# An antibody Fv against a bacterial DUF427 protein

The target is a bacterial DUF427 domain-containing protein, and the sequence used here may represent just one domain of it.

Target sequence: MRATFNGQTLAESDATVVVEGNHYFPPESVDWELLEATDTHTTCPWKGVASYWSVADAGPEAKDVAWAYPDPKDAAKEITNHVAFWRGVVVEP

The binder is an antibody Fv with a heavy and a light variable domain.

Starting design: VH: EVQLVESGGGLVKPGGSLKLSCAASGFDGDNYSDSWVRQTPEKRLEWVAMIQNILGLTYYPDSVKGRFTISRDNAKNTLYLQMSSLRSEDTAMYYCARTNALRGFPYWGQGTLVTVSA VL: DIQMTQSPASQSASLGESVTITCLASQTVTKNLAWYQQKPGKSPQLLIYADDNLFDGVPSRFSGSGSGTKFSFKISSLQAEDFVSYYCQQRNLHRFTFGGGTKLEIK

The site centres on Pro27 to Leu35, an acidic stretch with short helical segments, flanked by the loop and strand from Asn6 to Glu12 and by the loop residues Asp57 and Asn81. Binder residues carry the prefix H: or L: and are numbered sequentially along each chain, without an antibody numbering scheme. Target residues have no prefix. All structures and binding outcomes here are computed, with no experimental measurement behind them.

At the start, H:Ser33 hydrogen-bonds to Glu33, L:Arg91 forms salt bridges with Asp31 and Glu33, and H:Arg103 pairs with Asp31. H:Asn31, H:Tyr59 and L:His94 bond to the target's backbone, while CDR-H2 rests against Pro27, Glu28 and Trp32. Each design is built on and compared with the parent, meaning the best design up to that point.

## CDR-H3 and the light chain around Glu33

The predicted change in binding for H:Thr99Ile + H:Ala101Met is a large decrease. In the parent, both CDR-H3 residues graze Glu33, and H:Ala101 also brushes Ala56. The variant cannot be placed reliably on the target. Larger hydrophobic groups may crowd the carboxylate, but the loss cannot be assigned to either edit alone.

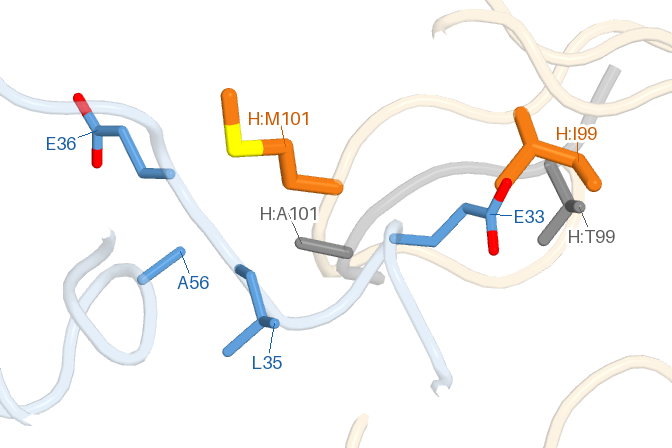
H:Thr99Ile + H:Ala101Met near Glu33, Leu35, Glu36 and Ala56, with old side chains in gray, new ones in orange and target residues in blue. The close-ups each come from a single predicted structure, whose polar contacts are dashed; some don't hold up in repeat predictions, and the text doesn't count them.

In the H:Leu102Gly variant, the modelled association with the target is stronger than in the parent. The leucine has no stable contact, and glycine only skims Glu33 and Leu34, so the benefit appears indirect. H:Ala101 gains a main-chain hydrogen bond with the backbone of Glu33, H:Arg103 leaves Leu34 and gains a salt bridge with Asp57, and L:Leu93 settles against Ala11. Removing the side chain plausibly lets CDR-H3 fit more closely. This design becomes the parent.

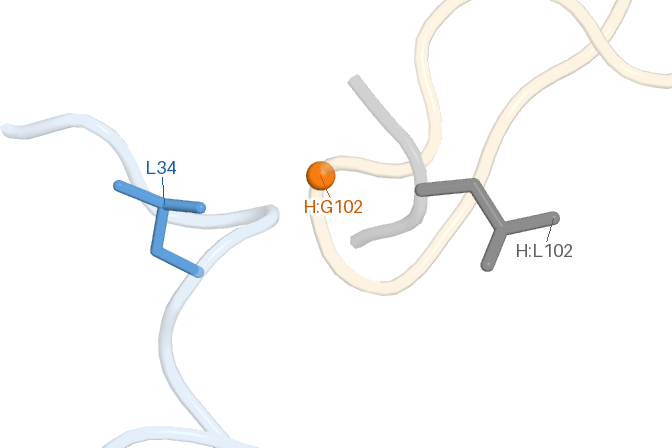
H:Leu102Gly beside Leu34.

The L:Asn32Asp + L:Leu93Phe variant is expected to bind far less strongly. In the parent, L:Asn32 of CDR-L1 hydrogen-bonds to Gln8, and L:Leu93 of CDR-L3 lies against Thr9, Ala11 and Glu12. No dependable bound structure emerges for the variant. Aspartate removes a hydrogen-bond donor and adds negative charge near an acidic surface, while phenylalanine adds bulk, and either could be responsible.

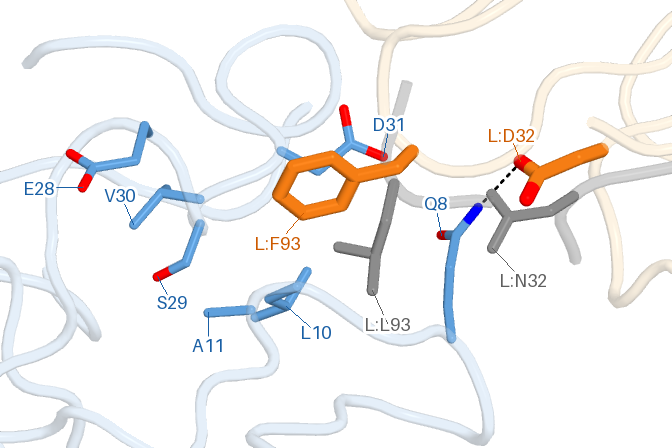
L:Asn32Asp + L:Leu93Phe with Gln8, Leu10, Ala11 and Glu28 to Asp31.

H:Thr99Ser gives a predicted gain in affinity. Whereas threonine hardly reaches Glu33, serine hydrogen-bonds to it. The backbone of H:Asn100 also bonds to Glu33, and H:Asn31 gains a bond to the backbone of Trp32, although H:Ser33 loses its packing against Glu33. Without the methyl branch, the hydroxyl can probably turn more freely toward the glutamate. The edit is carried forward.

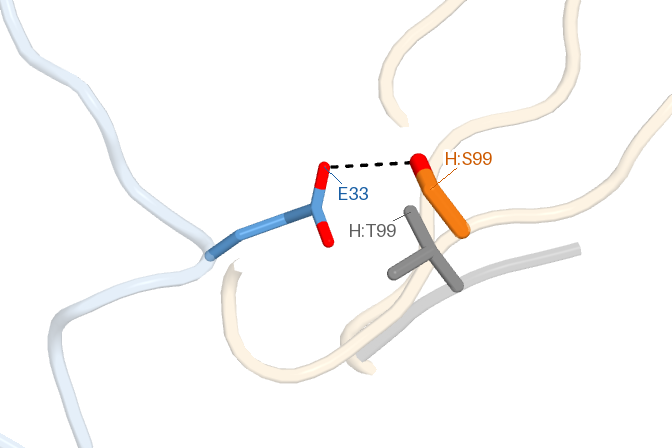
H:Thr99Ser beside Glu33.

L:Thr30Asn is computed to have essentially no effect on binding. This CDR-L1 threonine rests on Gly7, while asparagine touches Gly7 and Gln8 only lightly. The contact seems to contribute little, and the parent is retained.

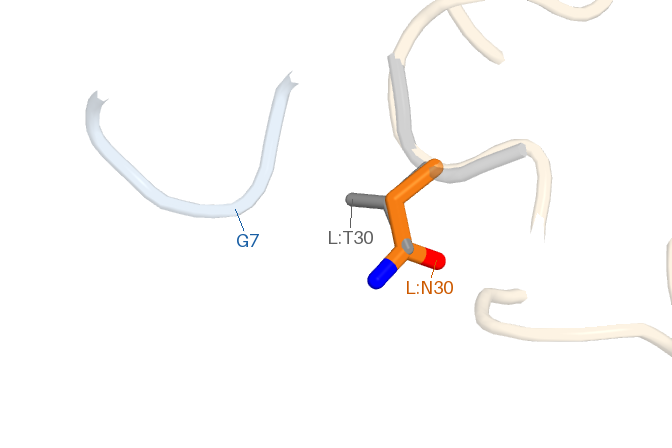
L:Thr30Asn beside Gly7.

For L:Arg91Ile, the predicted change is a steep fall in binding. The CDR-L3 arginine bridges Asp31 and Glu33, whereas the isoleucine variant yields no trustworthy complex. A short hydrocarbon side chain cannot pair with either carboxylate, which probably removes a central anchor.

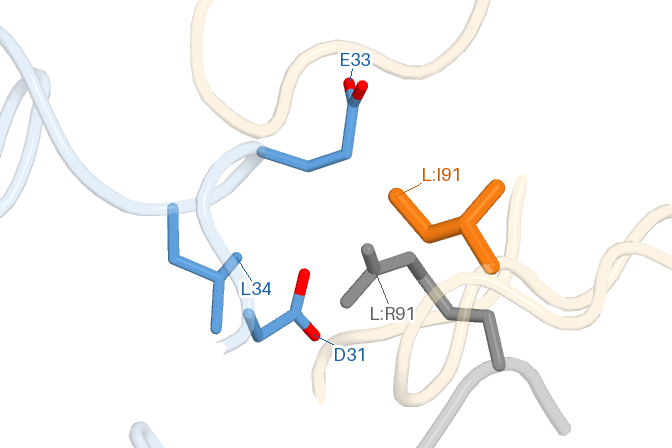
L:Arg91Ile with Asp31, Glu33 and Leu34.

With H:Ser99Ile, the modelled interaction is weaker than in the parent. Isoleucine presses against Glu33 but cannot replace the serine's hydrogen bond. H:Ser33 and H:Met50 gain packing on Glu33, as does L:Arg91 on Leu34, yet H:Asn31 loses its bonds to the backbone of Trp32 and Leu35, and H:Asn100 its bond to Glu33. Extra packing appears to be poor compensation for this polar network.

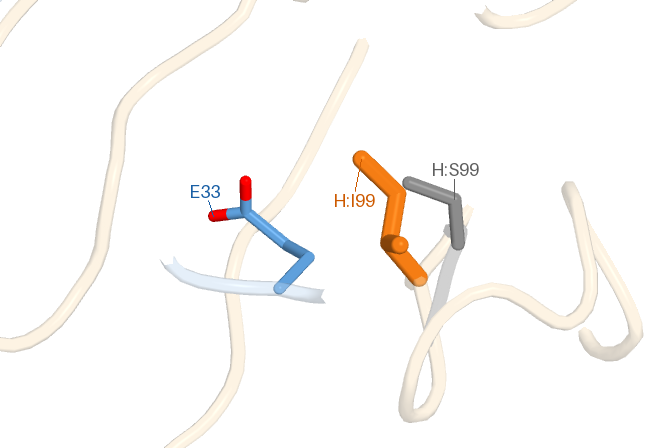
H:Ser99Ile beside Glu33.

The L:Arg91Lys variant is predicted to bind much less strongly. Lysine keeps the salt bridges with Asp31 and Glu33, but H:Asn31 loses its bond to the Trp32 backbone, and L:Lys31 loses both its bond to the Asn6 backbone and its packing on Gln8. Charge alone therefore seems insufficient. The broad, planar guanidinium of arginine may hold the acids in a geometry that suits the rest of the interface.

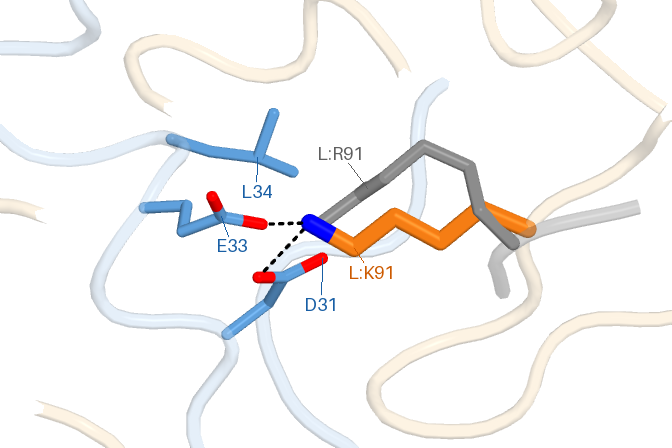
L:Arg91Lys with Asp31, Glu33 and Leu34.

H:Asn100Phe + L:His94Asn brings a predicted affinity gain. H:Phe100 bonds to Glu33 through its backbone, just as the asparagine does, so the contacts reveal no role for the ring. In CDR-L3, the histidine's hydrogen bond to the backbone of Glu28 gives way to an asparagine bond to the backbone of Val30. The smaller amide may suit this turn, but neither edit is tested alone. Both pass into the new parent.

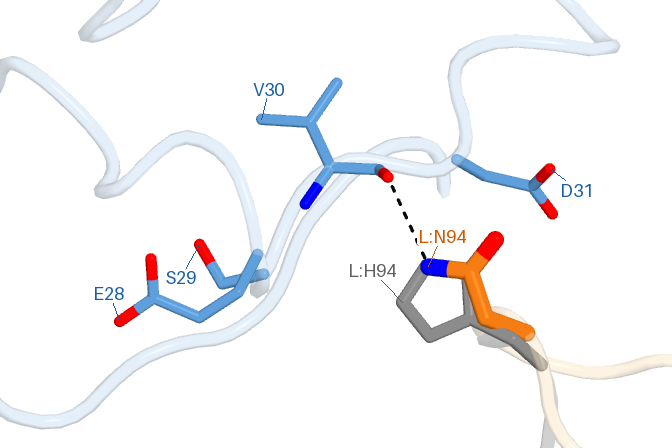
L:His94Asn with Glu28, Ser29, Val30 and Asp31.

H:Ser99Tyr is computed to be strongly unfavorable. Tyrosine lies against Glu33 without the serine's hydrogen bond. H:Ser33 and H:Ala101 gain contacts with Glu33, and H:Gln52 with Trp32, but the bonds from H:Gly102 to Glu33 and from H:Asn31 to Trp32 disappear, as does the packing of H:Leu57 on Glu28. Together with threonine and isoleucine, this suggests that the position needs a hydroxyl on a short, unbranched side chain.

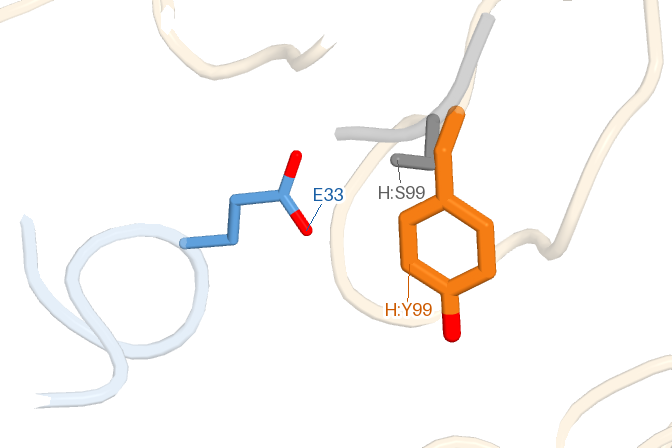
H:Ser99Tyr beside Glu33.

## CDR-H1, CDR-H2 and the Trp32 face

For H:Asp28Thr, no appreciable change in binding is predicted. Neither residue at this CDR-H1 position makes a lasting contact, so the negative charge is probably too distant from the acidic site to matter. The parent stays.

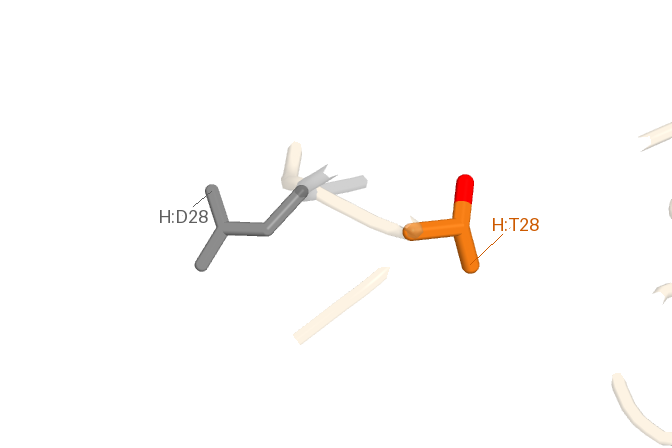
H:Asp28Thr, with no target residue close enough to be drawn.

In the H:Gln52Ser variant, modelled binding is about as strong as in the parent. Serine gives up the glutamine's faint contact with Trp32, while H:Asn53 and H:Ile54 come to rest on that residue and H:Leu55 reaches Asn81. Meanwhile H:Asn31 loses its bonds to Trp32 and Leu35, and L:Thr30 leaves Gly7. The gains and losses apparently cancel, and the edit is not kept.

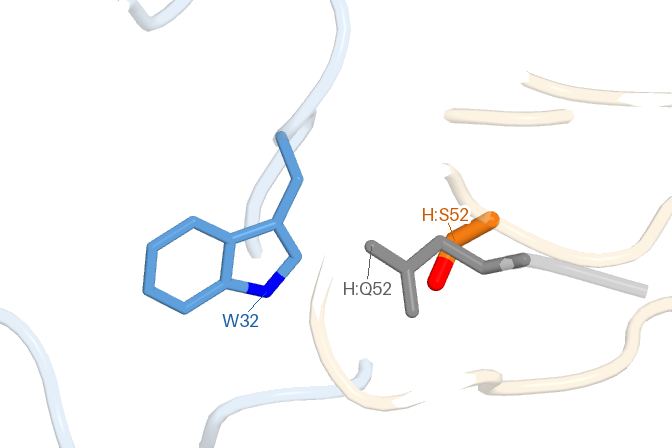
H:Gln52Ser beside Trp32.

## The light chain along Gly7 to Glu12

The L:Thr30His + L:Leu93Tyr variant is expected to bind far more weakly. Histidine contacts Arg2 and Thr9 in place of Gly7. Tyrosine hydrogen-bonds to Glu12 and lies against it, but gives up the leucine's packing on Thr9 and Ala11. Elsewhere, H:Gln52 gains contact with Trp32, L:Asn94 bonds to the Glu28 backbone and H:Leu57 leaves Glu28. The new bonds do not rescue the design, and either ring could be at fault.

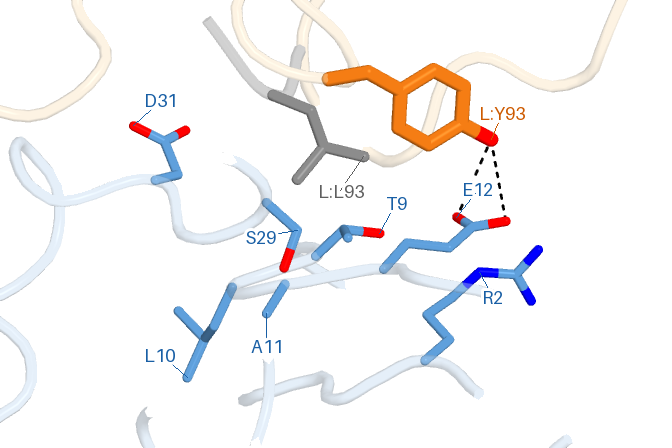
L:Leu93Tyr with Arg2, Thr9 to Glu12, Ser29 and Asp31.

L:Leu93Phe alone produces a large predicted loss of affinity. Phenylalanine still touches Thr9 and Glu12 but loses Ala11, and H:Gln52 again packs against Trp32. Branched leucine probably fits over the small alanine in a way that a rigid ring cannot. An aromatic residue here could thus account for both earlier paired losses involving this position, although it does not show their partner edits to be harmless.

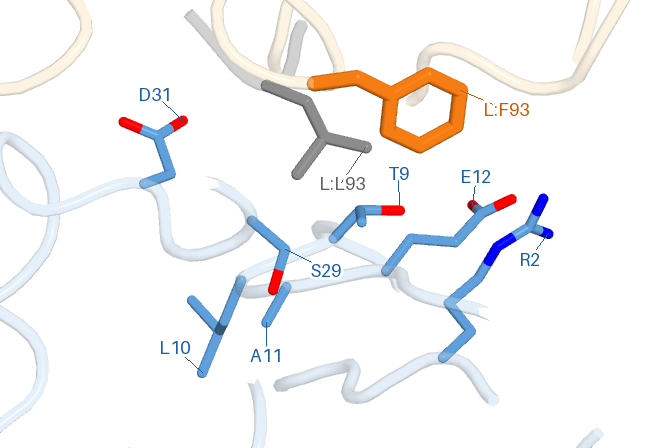
L:Leu93Phe with Arg2, Thr9 to Glu12, Ser29 and Asp31.

L:Thr30Asn, made on the present parent, is computed to be roughly neutral. As before, packing on Gly7 becomes a glancing contact with Gly7 and Gln8, and this time H:Gln52 gains contact with Trp32. Either small polar residue seems acceptable, and threonine remains.

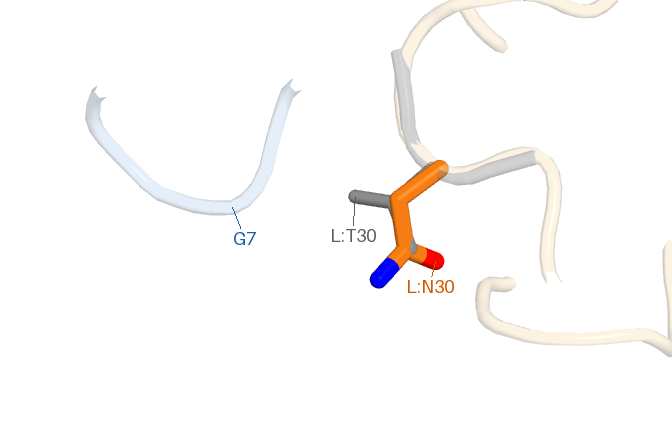
L:Thr30Asn next to Gly7.

## The heavy-chain loops along Trp32 to Leu34

The predicted change in binding for H:Pro106Ala is negligible. Neither residue at this CDR-H3 position engages the target, although the backbone of H:Ala101 gains a hydrogen bond to Glu33. The loop does not appear to depend on the rigidity of proline, and the parent is unchanged.

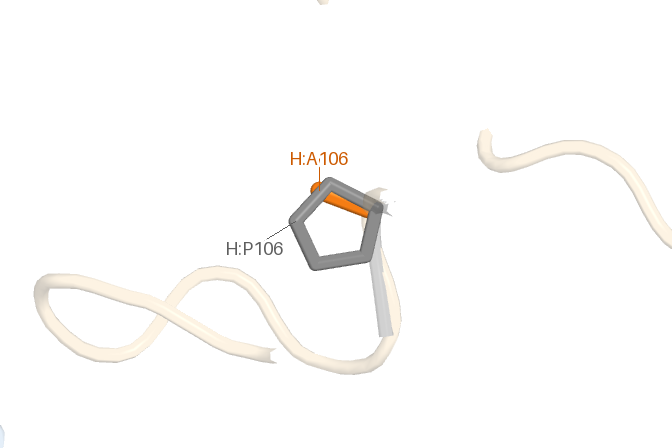
H:Pro106Ala, with no target residue near enough to be shown.

With H:Asn53Lys + H:Ile54Val, the modelled interaction is about as strong as the parent's. Both original CDR-H2 residues lack steady contacts. Lysine likewise finds no partner, while valine rests on Trp32. H:Leu55 reaches Asn81 and L:Lys31 packs against Asn6, but H:Leu57 loses Glu28. Rearranging the packing at this edge again seems to matter little, and the pair is not adopted.

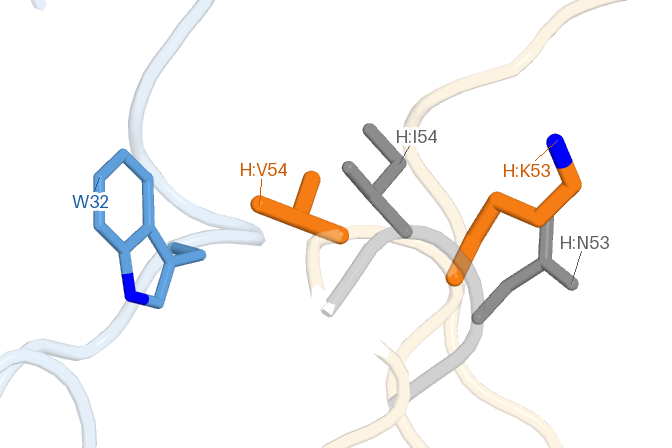
H:Asn53Lys + H:Ile54Val near Trp32.

The H:Gly102Asn variant is predicted to bind less strongly. Asparagine keeps the glycine's backbone bond to Glu33 and adds packing on Leu34, while L:Arg91 packs against Glu33. However, H:Ser33 loses its hydrogen bond to Glu33, and H:Asn31 its bond to the Trp32 backbone. Since glycine outperforms both leucine and asparagine, a side chain here probably disturbs how the heavy chain seats.

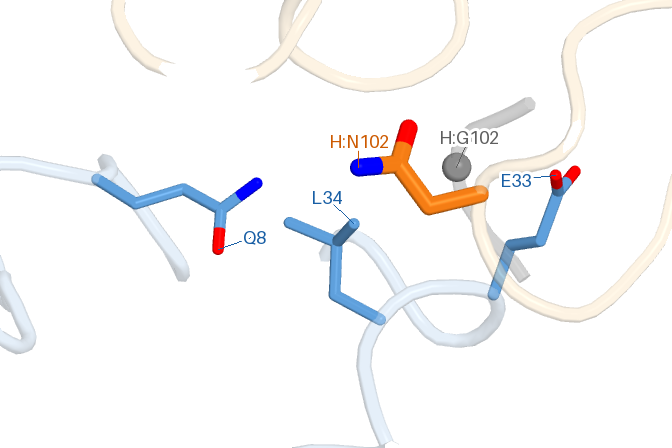
H:Gly102Asn with Gln8, Glu33 and Leu34.

## The interface as a whole

The best design combines H:Leu102Gly, H:Thr99Ser and H:Asn100Phe + L:His94Asn. It is predicted to bind far better than the starting Fv, and its interface is modelled with confidence.

Final design: VH: EVQLVESGGGLVKPGGSLKLSCAASGFDGDNYSDSWVRQTPEKRLEWVAMIQNILGLTYYPDSVKGRFTISRDNAKNTLYLQMSSLRSEDTAMYYCARSFAGRGFPYWGQGTLVTVSA VL: DIQMTQSPASQSASLGESVTITCLASQTVTKNLAWYQQKPGKSPQLLIYADDNLFDGVPSRFSGSGSGTKFSFKISSLQAEDFVSYYCQQRNLNRFTFGGGTKLEIK

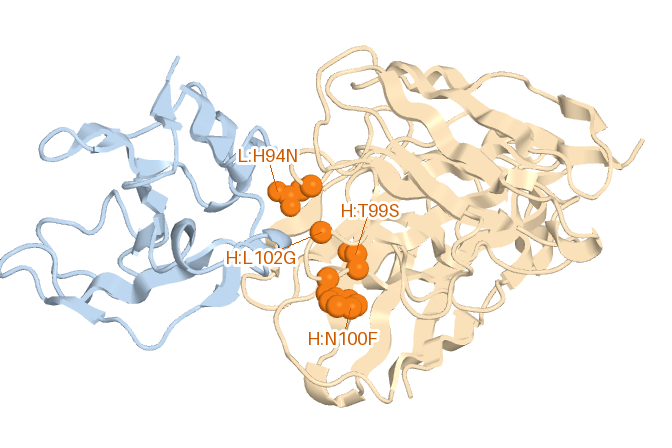
The whole final complex, with the target in pale blue, the binder in pale orange and the side chains that differ from the start as orange spheres.

The predictions favor a binder organized around Glu33. Small hydroxyl side chains at H:Ser33 and H:Ser99 bond to it, as do the backbones of H:Phe100 and H:Gly102, with glycine apparently allowing a close fit. L:Arg91 bridges Glu33 and Asp31, a role in which lysine is a poor substitute, and H:Arg103 pairs with Asp57. On the neighbouring strand, the models prefer aliphatic L:Leu93 over Thr9, Ala11 and Glu12.

Around this core, H:Asn31, H:Tyr59, L:Lys31 and L:Asn94 supply hydrogen bonds to the target's backbone, L:Asn32 bonds to Gln8, and H:Leu55 and H:Leu57 cover Trp32, Pro27 and Glu28, although none of these is tested alone. The substitutions tried at H:28, H:52 to H:54 and H:106, like asparagine at L:30, are tolerated without predicted benefit. The predictions argue against bulky or hydrophobic residues at H:99, leucine or asparagine at H:102, aromatic rings at L:93 and replacement of L:Arg91, and more generally against trading the hydrogen bonds around Glu33 for extra packing.